# Editing an antibody Fv against a putative HTH-type transcriptional regulator

The target was a putative helix-turn-helix (HTH) transcriptional regulator, or possibly one domain of it. The site lay mainly on helices between Lys63 and Ala95, together with the loop residues Pro61, Ser77 and Thr78. It was strongly acidic, with Trp71, Met85, Ile87 and Ala91 offering nonpolar surface among the carboxylates. All structures here were predicted, and every binding outcome was computed from them rather than measured.

Target sequence: MTYSISEVAKELNLTVYTLRYYDKEGLMPFVERTPSGVRKFKESDIDFLKIIQCLKLTGMPIKDIKDFIEWCSEGDSTLQERYDMFIERKASVEAQMEELRKTMEVIEHKCDYYKTAIAAGTEDIHKKNKMGQSVTN

Starting Fv: VH: QVQLVQSGGGVVQPGRSLKLSCLASGYTSKKYYINWVKQRPGRGLEWIGRIDVKKGTTHYNQDFKDRFTISRDKSKNTLYLQMNSLRPEDTAVYYCARSESRRIKDWGQGTLVTVSS VL: DIQMTQSPSTLSASVGDRVTITCKASENIQIYLSWYQQKPGKAPKLLIYGARILQTGVPSRFSGSGSGTDFTLTISSLQPDDFATYYCGQMYDDPWTFGQGTKVEVK

Predicted structure:
């Protein structure tokens, strides 16, 4: 069973423009074309594009994703390189999660800050309750 | 076993050229990069550039691009650093080093180049 | 170019000490920071990559932390084999650049 670029875009929840951009950047060298030049996607191509999308979403540079694709085309001789890359991706995602956790702490503080101010009808409630310290704005 | 064996160093006069060699062996993958790194006595490490050993494409630190060229001989599994118009400040140990993506993993033993009259 | 600043330049320590070396990048390099150890007359040796990932074969007393611009290498209990020069290097953007080094020497 083969799929058109439009069908793949729908399956991956992407635009056709995004998939054409991937192709232009060299992220889809494994996709076959008909003699007339029309792209024909196998189900295995769709599965692989899901992994490529995941890597891109973690902030992995396109040139690094292209290296991964080349390693895959070499077969089992590159299993270690591919594993090491995913270990590095894990470390990257962990760092991003830590940054988001710290950001959430700030947001939660502000939620409490404004909840108190609304109940009092004024932000000045935080100035009255603090001994000369500027805690928040 | 992965090995990078370097050769081609020595003492040369200013203005001359020198070609350093880096023999790569023991790799199962054909897709990796060889980097060249300069270290002057008492100074830190300077990245010169790299070559994709499969495709032959190169990337350079602009400070070196006009005098230094990275190349390969696929039949001998050997990478080269061609150094032209050598100056006394090019006196250094030069390393070839293998990277996979964004990690320099394996280093050659280093090759000393001395540029003096 | 992304500048890498290490501190301290030189550190005197005794066997058993906890040693901490810092590295600051002039721009956000995410987690693309490596730590190298170099002994006189030898090639650098990779210790840590991806800011925190221990290279295979490196003793567990070495650890790395940080992301963005501020990074730390820690040796939890210094051993005689650990007296060396340490370099950080960013692998985020070309040209790849290194700190000037931290020499860890016997007290």
């Amino acid at each position: 069973m083969t799929y058109s670029i439009s069908e793949v875009a729908k399956e991956l929840n992407l635009t056709v423009y995004t998939l054409r951009y991937y192709d232009k950047e060299g992220l889809m060298p494994f996709v076959e074309r008909t003699p007339s030049g029309v792209r024909k996607f196998k189900e295995s191509d769709i599965d692989f594009l899901k992994i490529i999308q995941c890597l891109k979403l973690t902030g992995m540079p396109i040139k690094d994703i292209k290296d991964f694709i080349e390693w895959c085309s070499e077969g089992d001789s590159t299993l270690q390189e591919r594993y090491d890359m995913f270990i590095e991706r894990k470390a990257s995602v962990e760092a991003q999660m830590e940054e988001l956790r710290k950001t959430m702490e700030v947001i939660e503080h502000k939620c409490d800050y404004y909840k108190t101010a609304i109940a009092a009808g004024t932000e000045d409630i935080h100035k009255k309750n603090k001994m000369g310290q500027s805690v928040t704005n | 076993q992965v090995q990078l064996v370097q050769s081609g160093g020595g003492v040369v006069q200013p203005g001359r050229s020198l070609k350093l060699s880096c023999l790569a062996s023991g790799y199962t993958s054909k897709k990796y990069y060889i980097n060249w790194v300069k270290q002057r006595p008492g100074r830190g490490l300077e990245w010169i550039g790299r070559i994709d050993v499969k495709k032959g494409t190169t990337h350079y630190n602009q400070d070196f691009k006009d005098r230094f060229t990275i190349s390969r001989d696929k039949s001998k599994n050997t990478l080269y650093l061609q150094m032209n118009s050598l100056r006394p400040e090019d006196t250094a140990v030069y390393y070839c080093a293998r990277s996979e993506s964004r990690r320099i993993k394996d280093w050659g033993q280093g090759t000393l180049v001395t540029v003096s009259s | 170019d992304i500048q890498m600043t290490q501190s301290p330049s030189t550190l005197s320590a005794s066997v058993g000490d906890r040693v901490t070396i810092t590295c600051k990048a002039s721009e956000n390099i995410q987690i693309y920071l490596s730590w190298y150890q170099q002994k006189p007359g030898k090639a650098p040796k990779l210790l840590i990559y991806g800011a925190r990932i221990l290279q295979t074969g490196v003793p567990s007393r070495f650890s790395g932390s940080g992301s963005g611009t501020d990074f730390t290498l820690t040796i939890s209990s210094l051993q005689p084999d650990d007296f060396a020069t340490y370099y950080c290097g960013q692998m985020y953007d070309d040209p790849w650049t290194f700190g000037q080094g931290t020499k860890v020497e016997v007290k």

Numbering runs sequentially along each chain and follows no antibody scheme. Binder residues are marked heavy or light, and all others belong to the target. Each round was compared with the working design, the highest-ranked one up to that point.

Round 1. The edit was heavy Lys55→His, in CDR-H2, where the lysine formed a salt bridge with Glu70. It was predicted to be beneficial and entered the working design. Histidine hydrogen-bonded to Glu70 and also packed against it, suggesting that a compact polar ring suited this spot better than a flexible charged chain.

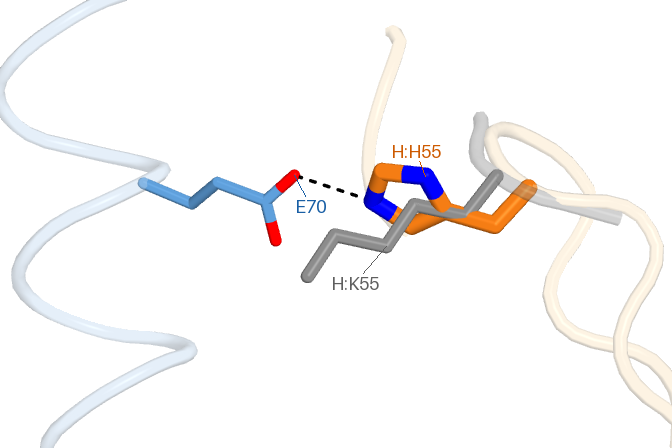
Heavy Lys55→His beside Glu70, with the old side chain gray, the new one orange and target residues blue. Dashes in these pictures mark polar contacts in a single prediction; some don't hold up in repeat predictions, and the text doesn't count them.

Round 2. Heavy Glu100→Phe replaced a CDR-H3 residue that lay against Trp71, close to the like charges of Glu81 and Asp84. The predicted effect was neutral, and glutamate stayed. Phenylalanine packed against Trp71 and Glu81. Any relief from repulsion may have been offset by placing a nonpolar ring beside a carboxylate.

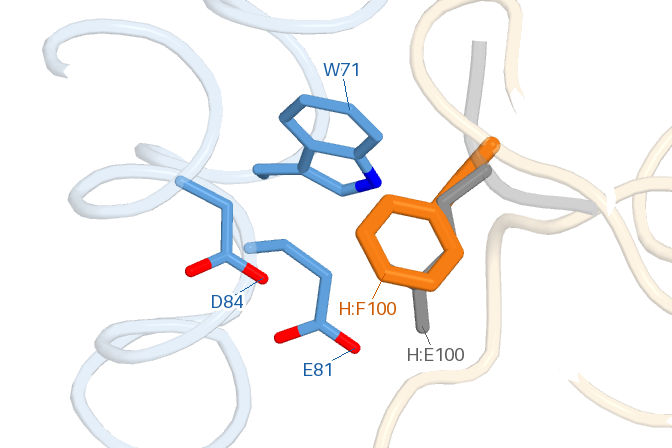
Heavy Glu100→Phe with Trp71, Glu81 and Asp84.

Round 3. Heavy Ser101, in CDR-H3, only grazed Asp64, Asp67 and Trp71. Ser101→Arg was predicted to destabilize the complex and was dropped. Arginine formed salt bridges with Asp64 and Glu88 and packed against Trp71 and Met85, but it approached the positive Arg89. Heavy residues 28–30 also lost their hydrogen bonds to Ser77 and Glu74. The large, charged side chain probably fitted poorly despite its new partners.

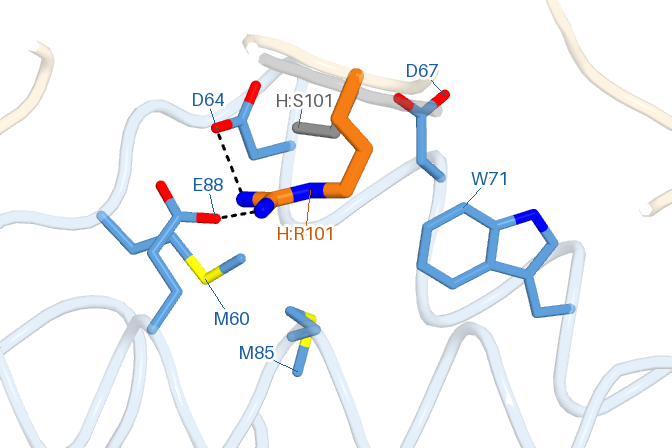
Heavy Ser101→Arg with Met60, Asp64, Asp67, Trp71, Met85 and Glu88.

Round 4. Light Ile31→Phe enlarged a CDR-L1 side chain resting on Glu88 and Ser92. The variant ranked lower, so isoleucine was retained. The ring touched the same residues, while light Arg52 lost its packing against Ala91. The extra bulk may have disturbed the neighboring loop's fit.

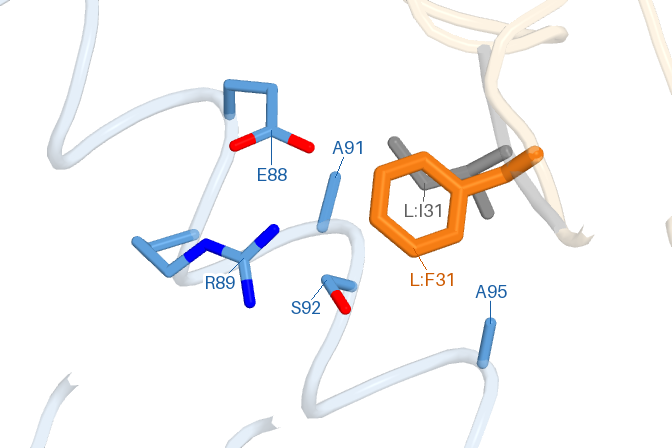
Light Ile31→Phe with Glu88, Arg89, Ala91, Ser92 and Ala95.

Round 5. In CDR-H1, heavy Ser29 hydrogen-bonded to Glu74. The edit Ser29→Asp brought neither a predicted gain nor a loss and was not kept. Aspartate made little contact with Glu74, and the loop's contacts shifted. Heavy Thr28 and Lys30 lost their hydrogen bonds to Ser77 and Glu74, and heavy Lys31 no longer packed on Trp71. Heavy Lys30 instead reached Thr78 and formed a salt bridge with Glu81, which may have compensated.

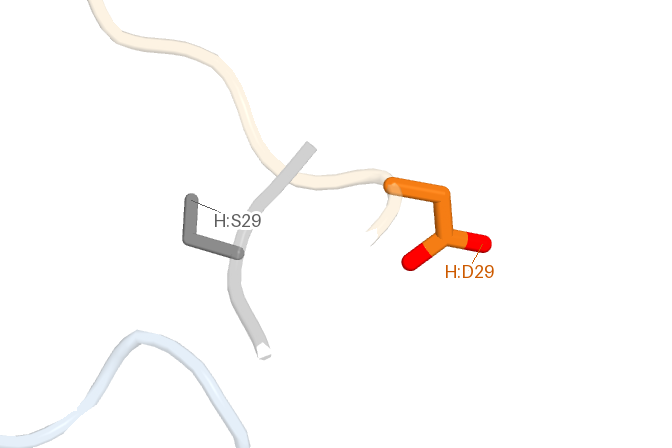
Heavy Ser29→Asp, with the old binder overlaid on the new pose and no target residue near enough to draw.

Round 6. Heavy Arg98→Lys shortened a CDR-H3 side chain that formed a salt bridge with Glu81. The ranking was essentially unchanged, and arginine remained. Lysine found no consistent partner on the target, which suggested that this bridge contributed little.

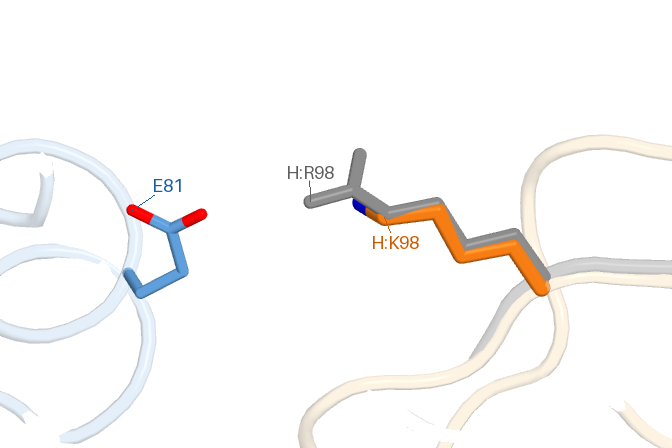
Heavy Arg98→Lys with Glu81.

Round 7. Heavy Lys30→Asn altered a CDR-H1 residue that had a backbone hydrogen bond to Glu74. The edit was predicted to be neutral and was set aside. The bond persisted, as might be expected of a main-chain contact.

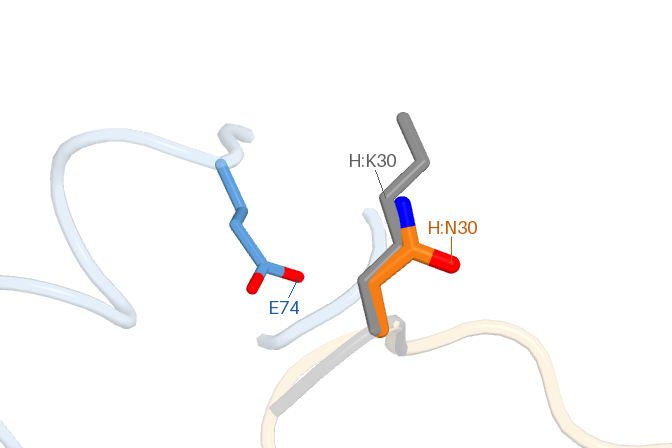
Heavy Lys30→Asn with Glu74.

Round 8. Heavy Lys30→Arg placed a larger positive group at the same position, with its backbone bond to Glu74. By the model, this variant was about as likely to bind, and lysine stayed. The bond was again preserved, so neither charge nor side-chain length seemed to matter much here.

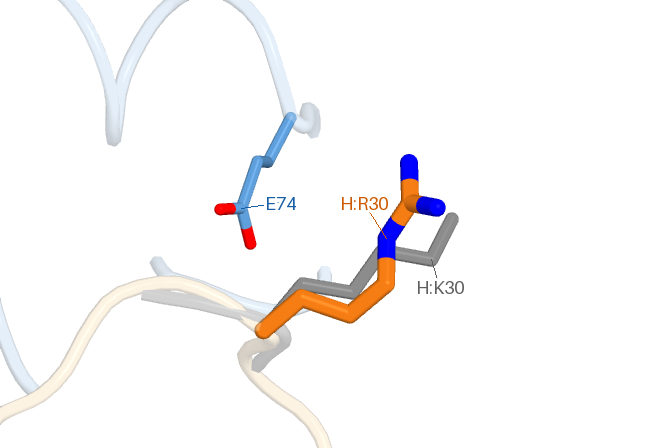
Heavy Lys30→Arg with Glu74.

Round 9. Heavy Ser29→Ala removed the hydroxyl from the serine that hydrogen-bonded to Glu74. The variant ranked about level and was not adopted. Alanine scarcely reached Glu74, and the loop traded contacts much as in round 5, with heavy Lys30 engaging Thr78 and Glu81. CDR-H1 apparently had an alternative arrangement of similar value.

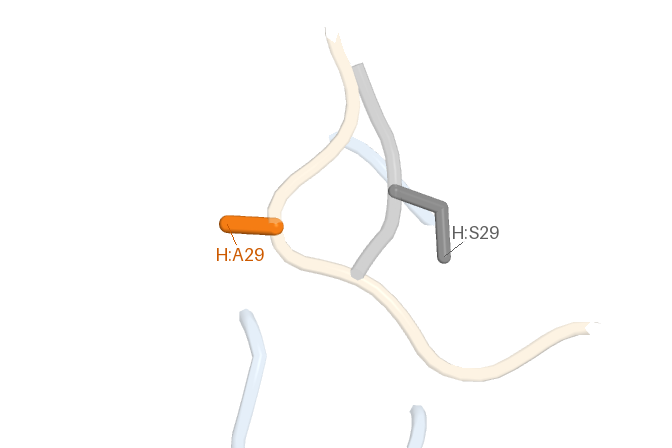
Heavy Ser29→Ala, with the old binder superimposed on the new pose and no target residue close enough to appear.

Round 10. Heavy Arg102, in CDR-H3, packed against Pro61 and Asp64 and formed a salt bridge with the latter. Arg102→Tyr was predicted to be deleterious and was discarded. Tyrosine hydrogen-bonded to Asp64 and leaned on Glu88, while light Ile31 and Ile53 lost their packing on Glu88 and light Tyr32 moved in. An uncharged hydroxyl was probably a poor substitute for the ion pair, although the light-chain shifts may also have contributed.

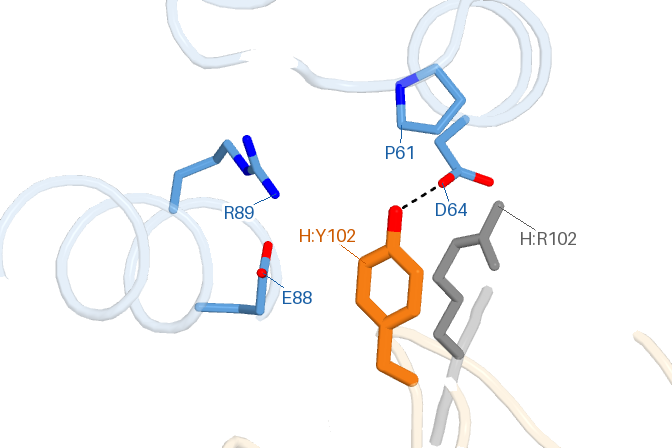
Heavy Arg102→Tyr with Pro61, Asp64, Glu88 and Arg89.

Round 11. Heavy Tyr33→Gln replaced the CDR-H1 tyrosine that hydrogen-bonded to Asp67. The result was a predicted loss, and tyrosine was kept. Glutamine made no lasting contact, and heavy residues 28–30 gave up their hydrogen bonds to Ser77 and Glu74. The rigid ring had probably held a donor at a distance that glutamine could not reliably span.

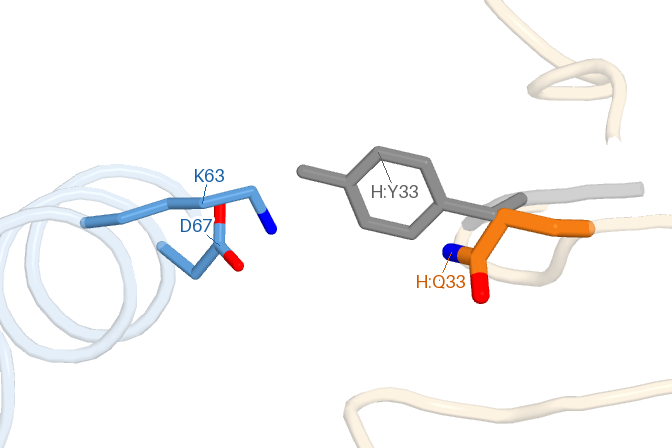
Heavy Tyr33→Gln with Lys63 and Asp67.

Round 12. Light Ile53, in CDR-L2, lay against Ile87, Glu88 and Ala91. Ile53→Leu left predicted binding about the same and was not carried forward. Leucine covered the same residues, suggesting that this patch accepted either aliphatic shape.

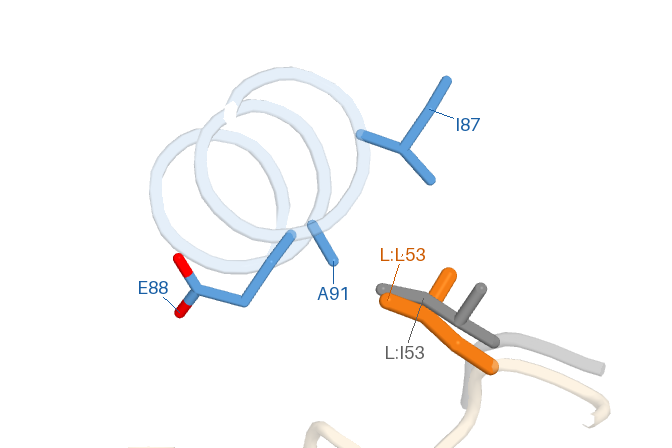
Light Ile53→Leu with Ile87, Glu88 and Ala91.

Round 13. Heavy Lys54→Arg changed a CDR-H2 residue that formed a salt bridge with Glu70 in the working design. The prediction was neutral, so lysine remained. Arginine bridged to both Glu70 and Glu74, but heavy Lys31 lost its backbone hydrogen bond to Glu74. These changes may have cancelled.

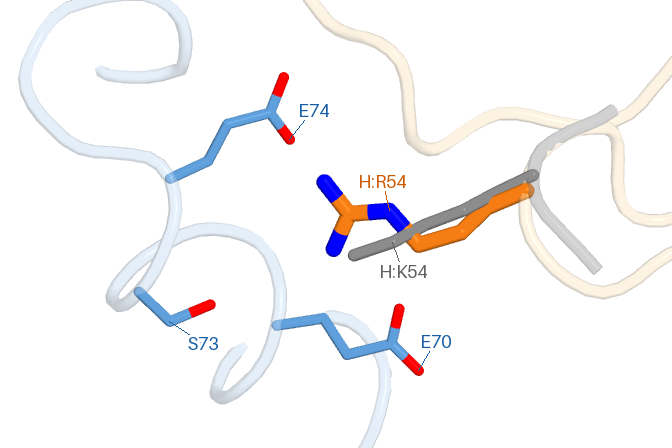
Heavy Lys54→Arg with Glu70, Ser73 and Glu74.

Round 14. Heavy Ser101→Thr added a methyl group to the serine that brushed Asp64, Asp67 and Trp71. The ranking hardly moved, and serine stayed. Threonine packed against Trp71, and light Tyr32 replaced light Ile31 against Glu88. Taken with round 3, this suggested that the position tolerated a small uncharged residue better than a long cationic one.

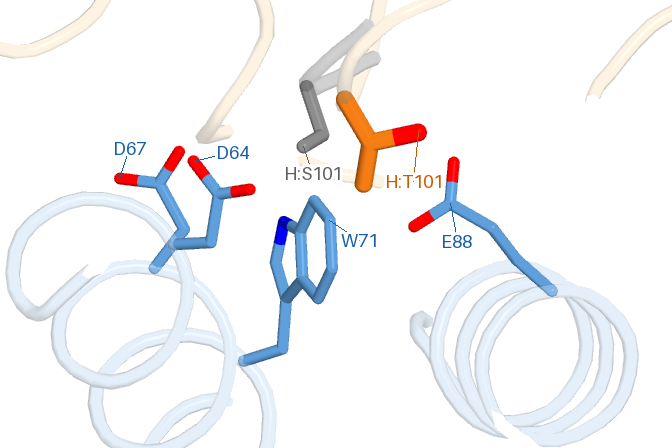
Heavy Ser101→Thr with Asp64, Asp67, Trp71 and Glu88.

Round 15. Light Tyr49→Phe removed the hydroxyl from a framework residue in marginal contact with Asp84 and Ile87. The edit was predicted to stabilize the complex and joined the working design. Phenylalanine packed against Asp84. Heavy Arg103 moved its salt bridge from Asp84 to Glu88, and heavy Lys105 paired with Asp84. Light Tyr32 took over from light Ile31 on Glu88, and light Ile53 lost contact with Ala91. Without the hydroxyl, the ring may have settled closer and let nearby charges pair more favorably.

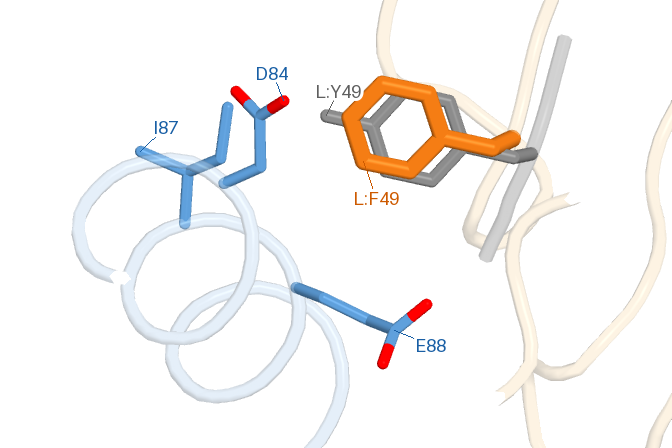
Light Tyr49→Phe with Asp84, Ile87 and Glu88.

Round 16. Heavy Lys31→Arg altered a CDR-H1 residue that packed against Asp67, Glu70 and Trp71, formed salt bridges with both acids, and made backbone hydrogen bonds to Trp71 and Glu74. By the model, the variant was far less likely to bind, and it was rejected. Arginine kept the salt bridges and added another to Glu74, but the backbone bonds vanished, as did the hydrogen bonds from heavy residues 28–30 to Ser77 and Glu74. The broader guanidinium group probably unseated the loop. Because rounds 5 and 9 tolerated the loss of those neighboring bonds, the fit of heavy Lys31 itself seemed the more important factor.

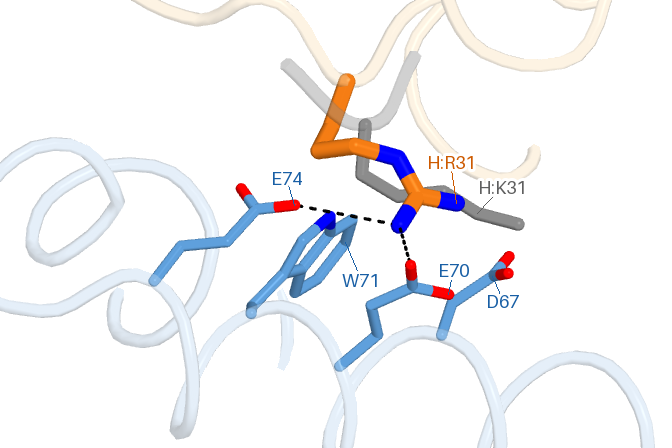
Heavy Lys31→Arg with Asp67, Glu70, Trp71 and Glu74.

The best design overall came from round 15 and carried heavy Lys55→His and light Tyr49→Phe. It ranked far higher than the starting Fv, although its interface was predicted with only moderate confidence.

Final Fv: VH: QVQLVQSGGGVVQPGRSLKLSCLASGYTSKKYYINWVKQRPGRGLEWIGRIDVKHGTTHYNQDFKDRFTISRDKSKNTLYLQMNSLRPEDTAVYYCARSESRRIKDWGQGTLVTVSS VL: DIQMTQSPSTLSASVGDRVTITCKASENIQIYLSWYQQKPGKAPKLLIFGARILQTGVPSRFSGSGSGTDFTLTISSLQPDDFATYYCGQMYDDPWTFGQGTKVEVK

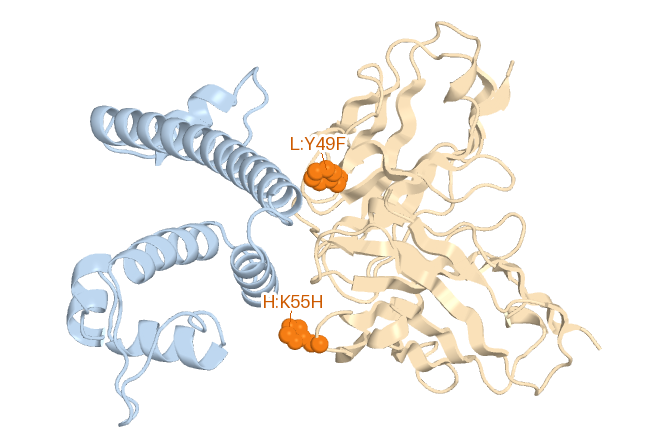
The final complex, with the target pale blue, the binder pale orange and the side chains that differ from the start as orange spheres.

Against this acidic site, the predictions favored positive charge where its shape fitted. The interface appeared to rest on lysine at heavy 31 against Asp67, Glu70 and Trp71, tyrosine at heavy 33 bonding to Asp67, and arginine at heavy 102 pairing with Asp64. Histidine was preferred to lysine at heavy 55, and phenylalanine to tyrosine at light 49, with heavy Arg103 and Lys105 pairing with the nearby acids. Medium-sized aliphatic residues suited light 31 and 53, and a small uncharged one suited heavy 101. Heavy 29, 30, 54, 98 and 100 tolerated the substitutions tried. The predictions argued against arginine at heavy 31 or 101, phenylalanine at light 31, and giving up the tyrosine at heavy 33 or the charge at heavy 102. Extra salt bridges alone brought no predicted gain, and the edits that were favored both added close packing.